Biochemist: Which surface does this minibinder cover on its target, a DNA-binding HxlR family transcriptional regulator?

The target sequence is: MTTPAKVLASRQQRRRKGNLYDPHCPSRVVLDHITSRWGSLVLLTLLDGTQRFSELVRGIGGVSEKMLAQSLKALEADGLVLRTVYPTIPPKVEYSLTSLGSEVAEHIKTLTNWVEDNVSEVMRHRTKHSSLETAPVPVSPSTSPMRR

The starting binder is: SRSRAERAREVIEETEERIRRELGEPDAELFAEFARLYRRAVDEGRLAAVFDGDYDERDLDAADDEDPFIAILRAFMRELRRIAAA

In silico complex, binder last:
Amino acid sequence: MTTPAKVLASRQQRRRKGNLYDPHCPSRVVLDHITSRWGSLVLLTLLDGTQRFSELVRGIGGVSEKMLAQSLKALEADGLVLRTVYPTIPPKVEYSLTSLGSEVAEHIKTLTNWVEDNVSEVMRHRTKHSSLETAPVPVSPSTSPMRR
Amino acid sequence: SRSRAERAREVIEETEERIRRELGEPDAELFAEFARLYRRAVDEGRLAAVFDGDYDERDLDAADDEDPFIAILRAFMRELRRIAAA
């Protein structure tokens, strides 16, 4: 199992610009994980504290167990999420952020705060755009409420 | 013939052996801590109470990964539940 100390040893370093435009770049893979629908919500949720899997399923809303498990596995492999097994009755398996995971989760929080602050304006633009298009549109983006 | 407690102790011992054989350390050390706690619960007649609380099996089925320790732990808990319900 990966320890927090090993995650901390990979501390922040400047990255070359342009790596994200190469589809084989490792930075692209990490970006995909942290900005995915469920990955971003996992990071945001864990910023508020340690969670069991069942708590994440209930708290995120709309996620399937399979999709949540896939996101947790990817984030764990990236060293952003830590899974801890506690020898208790009943057994506890908990998920938490590593130091690196907390750093990126704060950036995700800033992004989602911007969304919450601007969603009304975005929706006005979407409504205006749909009204100006008279032809059938293959798919309209769906917008989920950000607040509970 | 065999009591519920005797069957539970056998499952604990068999699981310890399986983890030691298939996974080794440090997983064997971790399960030894589980084994100590569950033997005590069995000896105190508290096995059924383990499953009456806020036990959500999804927390052991959570990772659709192939973590062999979690898979064995899940099987262990399922076997104990069956014994407790019998």

Structural biologist: It covers a proline-rich hairpin and a neighboring, more polar helical patch. Binder helix 2 lies against target V85 to P91, while a binder loop meets target R52, F53 and S54. All structures here are predicted, and the outcomes are computed from them rather than measured. Each design modifies the best binder so far, the reference.

Biochemist: What does L30F/D61Q do?

Structural biologist: Binder L30 rests on target V85 and P87, while D61 has no consistent partner. The modelled interface improves, making this the reference. F30 keeps both contacts and Q61 reaches target F53, though binder F34 loses target V85. Either the larger ring or the new contact could be responsible.

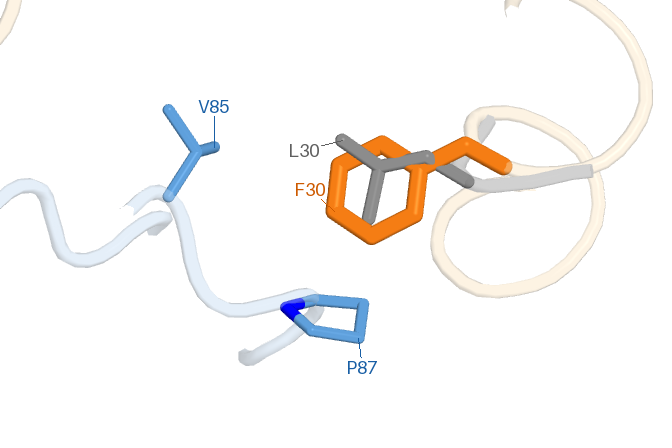
L30F beside target V85 and P87, with the old side chain gray, the new orange and target residues blue. Only one of the repeated predictions is pictured each time, with dashes for its possible hydrogen bonds; some don't hold up in repeat predictions, and the text doesn't count them.

Biochemist: How about R58I/A63Y?

Structural biologist: Binder R58 touches target S54 and pairs with target E65, close to the target's own R58; A63 grazes target A69. The modelled interface deteriorates sharply. No reliable binding arrangement emerges, so a lost salt bridge and crowding by tyrosine are only guesses.

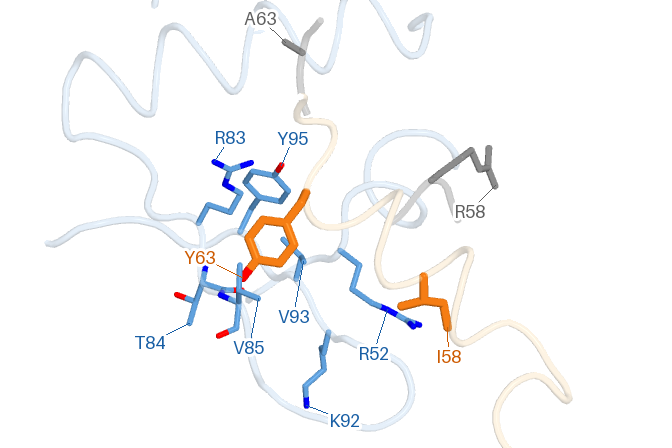
R58I/A63Y overlaid on the reference pose, with target R52, R83, V85 and V93.

Biochemist: And L37K/D67I?

Structural biologist: Binder L37 lies against target T88 and I89, and D67 pairs with target R83. The modelled interface is essentially unchanged, so the reference stays. K37 retains target I89 and hydrogen-bonds to the backbone of target P87. I67 disengages, but binder E66 takes over the salt bridge, perhaps compensating.

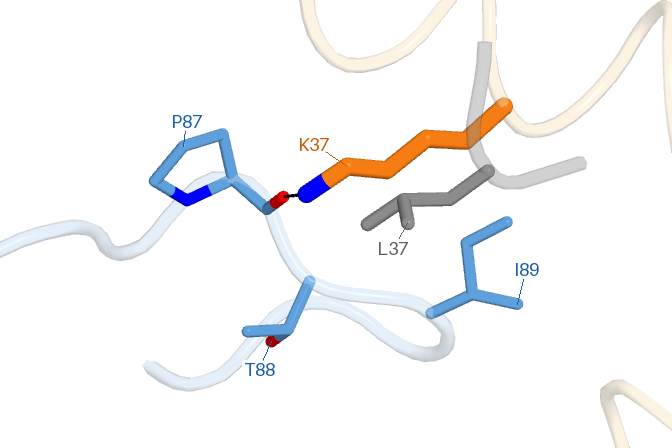
L37K beside target P87, T88 and I89.

Biochemist: What happens with F30N/D59M?

Structural biologist: Binder F30 covers target V85 and P87; D59 pairs with target R52 and hydrogen-bonds to target F53 and S54. There is a large deterioration in the modelled interface. The binder cannot be placed confidently, plausibly because both a nonpolar contact and a polar anchor are removed.

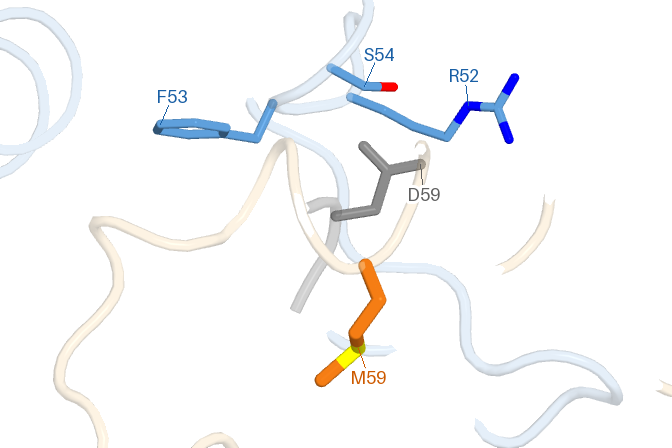
D59M overlaid on the reference pose, with target R52, F53 and S54.

Biochemist: What about F30Y/Q61E?

Structural biologist: Binder F30 sits on target V85 and P87, and Q61 on target F53. The modelled interface deteriorates greatly. Y30 trades packing against target V85 for a hydrogen bond to its backbone, and E61, like the original aspartate, finds no steady partner. Lost packing may outweigh the new bond.

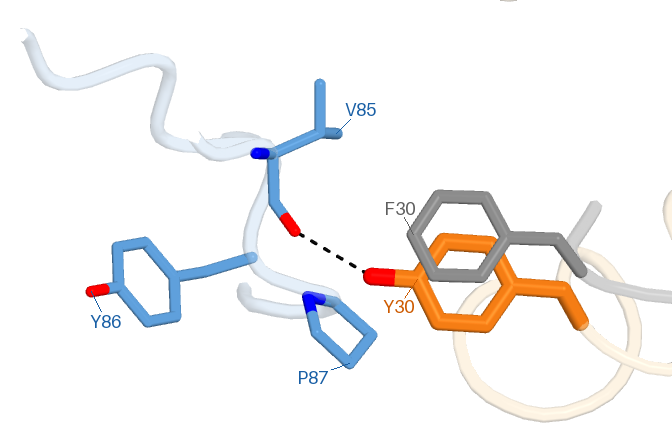
F30Y beside target V85, Y86 and P87.

Biochemist: How does Y38F/L60Y fare?

Structural biologist: Binder Y38 contacts target I89, while L60 only brushes target P91 and V93. This design improves the modelled interface and becomes the reference. F38 adds target P91; Y60 settles against target P91 and V93 and hydrogen-bonds to that proline's backbone. Together they seem to enclose the hairpin more fully.

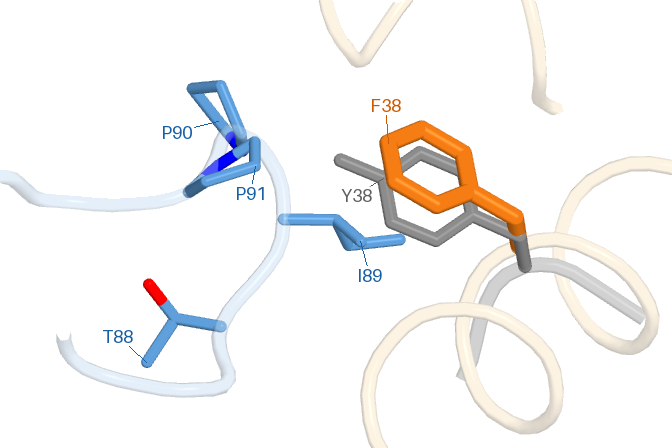
Y38F beside target T88, I89, P90 and P91.

Biochemist: And L37M/Q61N?

Structural biologist: Binder L37 meets target T88 and I89, and Q61 meets target F53. The modelled interface holds level, and neither change is kept. Those contacts persist, M37 adds target P87, and N61 gains a backbone hydrogen bond with target R83. The contacts do not explain why no benefit follows.

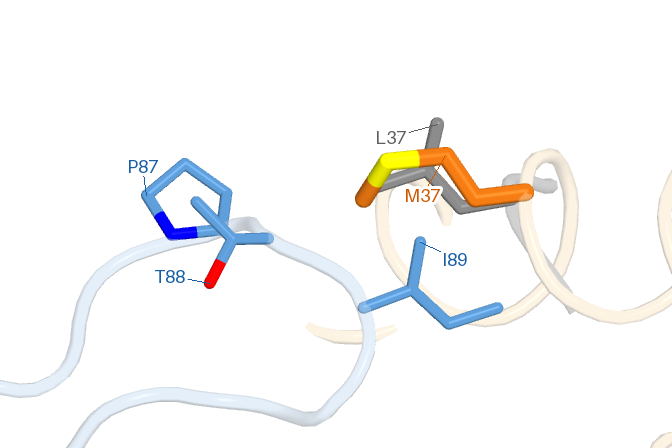
L37M beside target P87, T88 and I89.

Biochemist: What comes of D54Q/R58H?

Structural biologist: Binder D54 holds target R52 through a salt bridge and a backbone hydrogen bond; binder R58 leans on target S54 and E65. The modelled interface deteriorates. Q54 keeps only the backbone bond, while H58 hydrogen-bonds to target E65 but leaves target S54. Losing the charge pair may contribute.

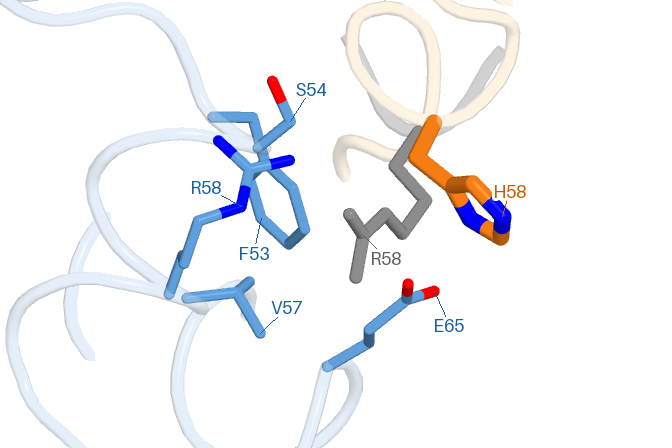
R58H beside target S54, R58 and E65.

Biochemist: What does F34Y/Y60Q do?

Structural biologist: Binder F34 spans target V85, Y86, P87 and P91, and Y60 covers target P91 and V93. Here the modelled interface deteriorates severely. Y34 hydrogen-bonds to the backbone of target Y86, but binder F30 loses target P87. Q60 preserves the hydrogen bond without the packing, suggesting that polar bonds cannot replace a snug fit here.

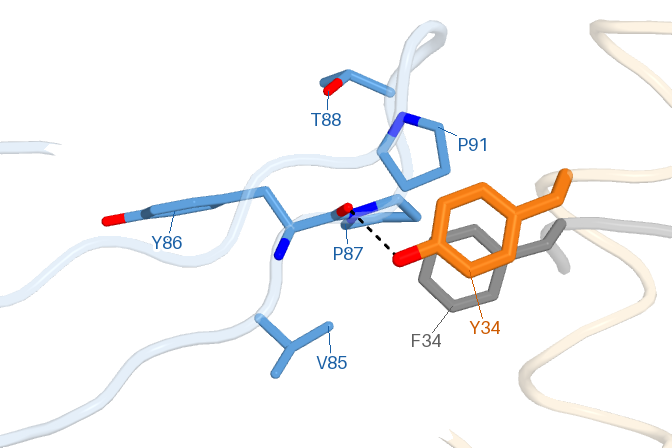
F34Y beside target Y86, P87, T88 and P91.

Biochemist: How about R58S/D59N?

Structural biologist: Binder R58 contacts target S54 and E65, and D59 bonds with target R52 and S54. The modelled interface deteriorates. S58 hardly reaches the target, and N59 makes hydrogen bonds but no salt bridge. Reduced reach, the missing charge or both could be the cause.

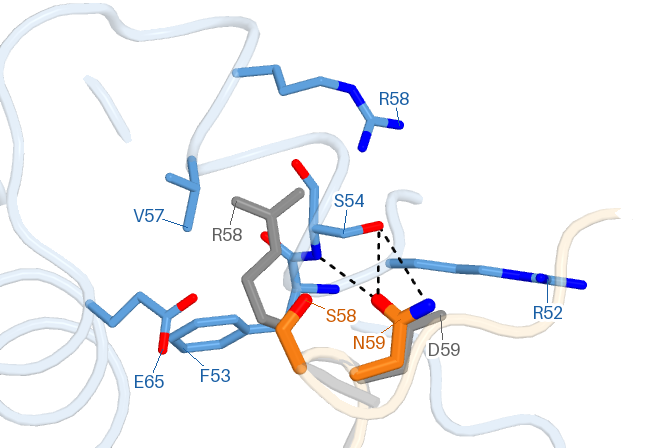
R58S/D59N beside target R52, F53, S54 and E65.

Biochemist: And D54E/E66L?

Structural biologist: Binder D54 and E66 form salt bridges with target R52 and K73, respectively. The modelled interface deteriorates steeply, leaving no dependable pose. Leucine cannot pair with lysine, and the longer acid at binder position 54 may fit poorly.

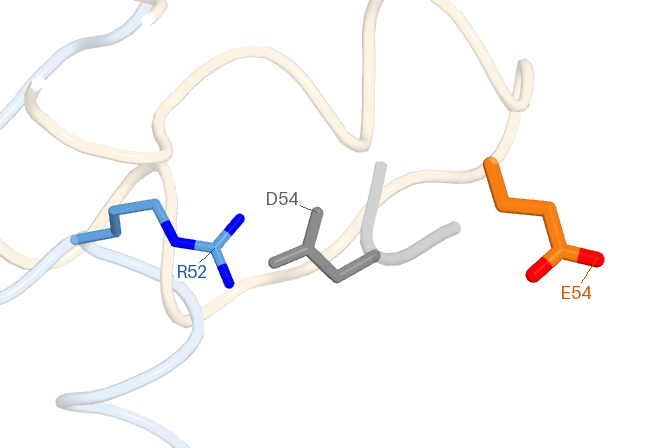
D54E overlaid on the reference pose, with target R52.

Biochemist: What happens with F38N/D59S?

Structural biologist: Binder F38 rests against target I89 and P91, while D59 engages target R52 and S54. The modelled interface deteriorates greatly, and the binder's placement is uncertain. Smaller, neutral polar residues probably supply neither the nonpolar cover nor the charge pairing.

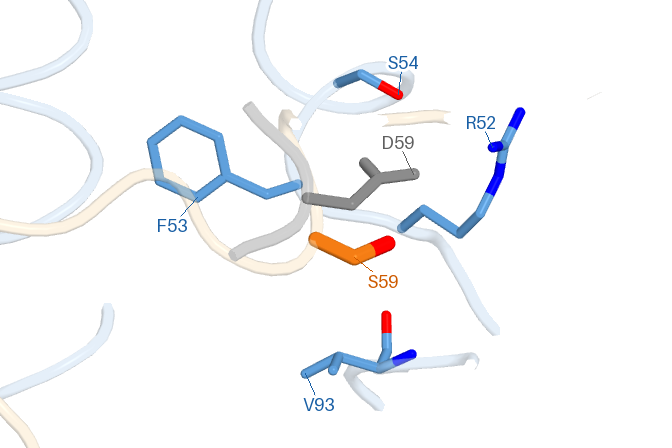
D59S overlaid on the reference pose, with target R52, F53 and S54.

Biochemist: How does F38Y/D54G fare?

Structural biologist: Binder F38 touches target I89 and P91, and D54 pairs with target R52. This pair makes the modelled interface deteriorate. Y38 keeps its packing and hydrogen-bonds to the backbone of target T88; G54 retains only its backbone bond. As with D54Q, the missing salt bridge is a suspect, though the hydroxyl may also cost something.

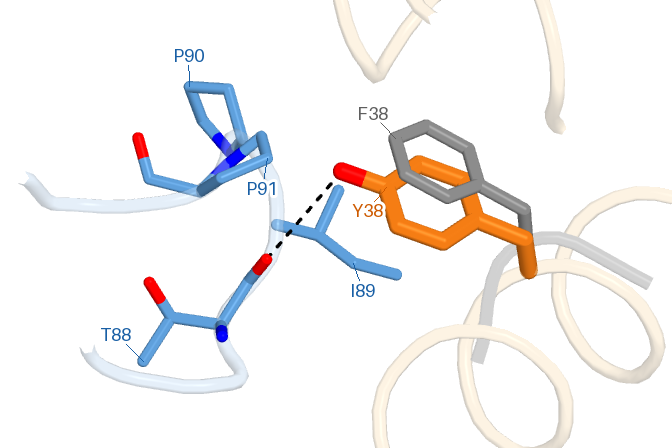
F38Y beside target T88, I89 and P91.

Biochemist: What about A41L/I70D?

Structural biologist: Binder A41 skims target I89, and I70 lightly touches target R83, V85 and V93. The modelled interface deteriorates sharply, with no trustworthy pose to inspect. Added bulk or a charge in a nonpolar spot might disturb the binder's own helix packing.

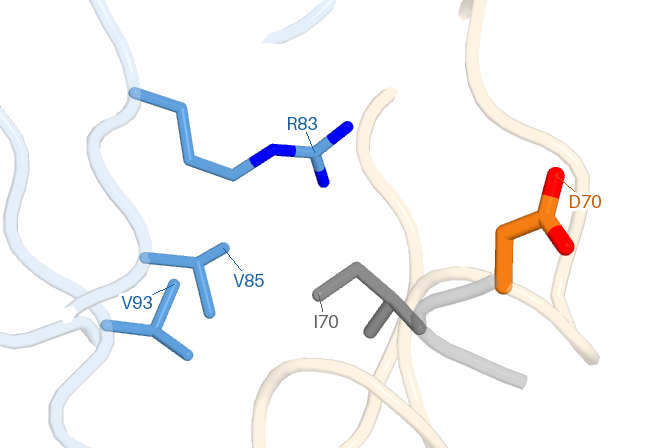
I70D overlaid on the reference pose, with target R83, V85 and V93.

Biochemist: And D54Q/D59Y?

Structural biologist: Both binder aspartates pair with target R52, and D59 also hydrogen-bonds to target S54. A large deterioration of the modelled interface follows. The new contacts are uncertain, but removing both acids probably leaves that arginine without a counter-charge.

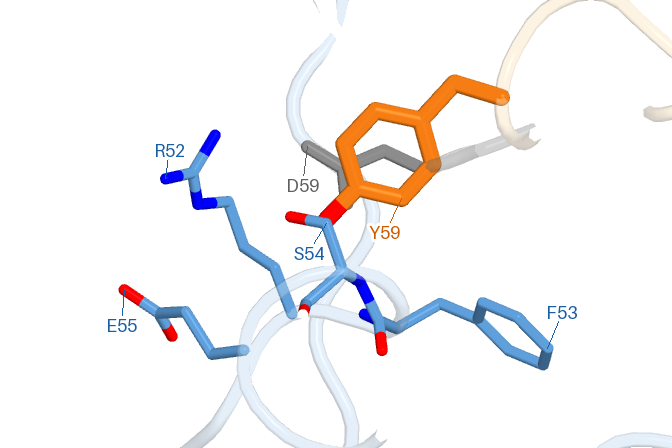
D59Y overlaid on the reference pose, with target R52, F53 and S54.

Biochemist: What comes of E33M/F34I?

Structural biologist: Binder E33 touches target P87, and F34 spans target V85, Y86, P87 and P91. The modelled interface improves, and both changes enter the reference. M33 stays on target P87, I34 contacts only target P87 and P91, and binder E66 gains a salt bridge with target R83 while nearing the like-charged target E76. Methionine may suit the nonpolar proline better, and isoleucine may fit more easily, but their effects cannot be separated.

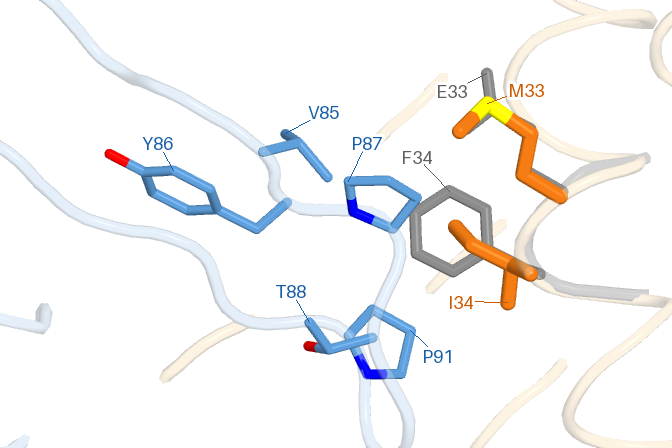
E33M/F34I beside target V85, Y86, P87 and P91.

Biochemist: What does A41S/D56G do?

Structural biologist: Binder A41 grazes target I89, while D56 touches target S54 and pairs with target R58. The modelled interface deteriorates severely. S41 remains peripheral, G56 loses both contacts, and binder Y55 picks up target R52, K92 and V93. Glycine may let the loop rearrange unfavorably.

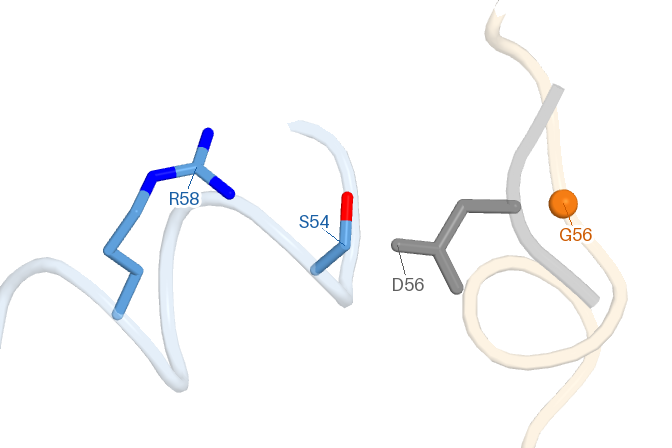
D56G beside target S54 and R58.

Biochemist: Which design is best overall?

Structural biologist: The one carrying L30F/E33M/F34I/Y38F/L60Y/D61Q. Its modelled interface improves greatly over the start, and its pose is confidently predicted.

Its sequence is: SRSRAERAREVIEETEERIRRELGEPDAEFFAMIARLFRRAVDEGRLAAVFDGDYDERDYQAADDEDPFIAILRAFMRELRRIAAA

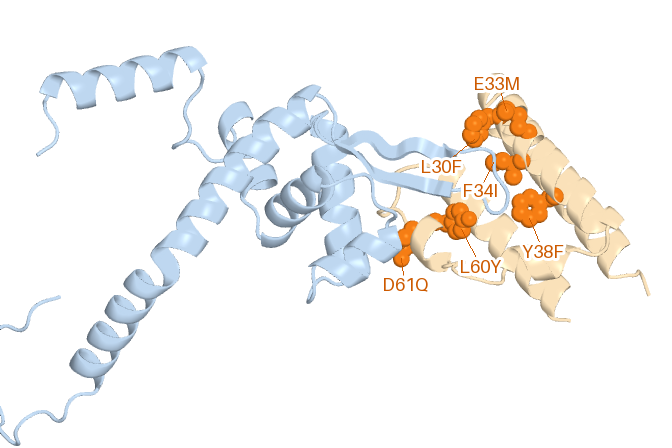
The whole final complex, with the target pale blue, the binder pale orange and side chains that differ from the start as orange spheres.

Biochemist: What does this target want from a binder?

Structural biologist: Because the changes come in pairs, individual preferences are inferences. Around the target hairpin, the predictions favor nonpolar side chains at binder positions 30, 33, 34 and 38, plus a tyrosine at 60 that both packs and hydrogen-bonds. Binder position 37 appears more tolerant, accepting leucine, methionine or lysine.

In the binder loop, they favor aspartates at 54 and 59 for target R52 and at 56 for target R58. They also favor arginine at binder 58 near target E65, a neutral amide at 61 against target F53, and glutamate at 66 near target K73 and R83.

They disfavor designs that remove those loop acids, add hydroxyls to the helix 2 rings facing the hairpin, replace large packing residues with smaller polar ones, or combine bulk at binder position 41 with a charge at 70.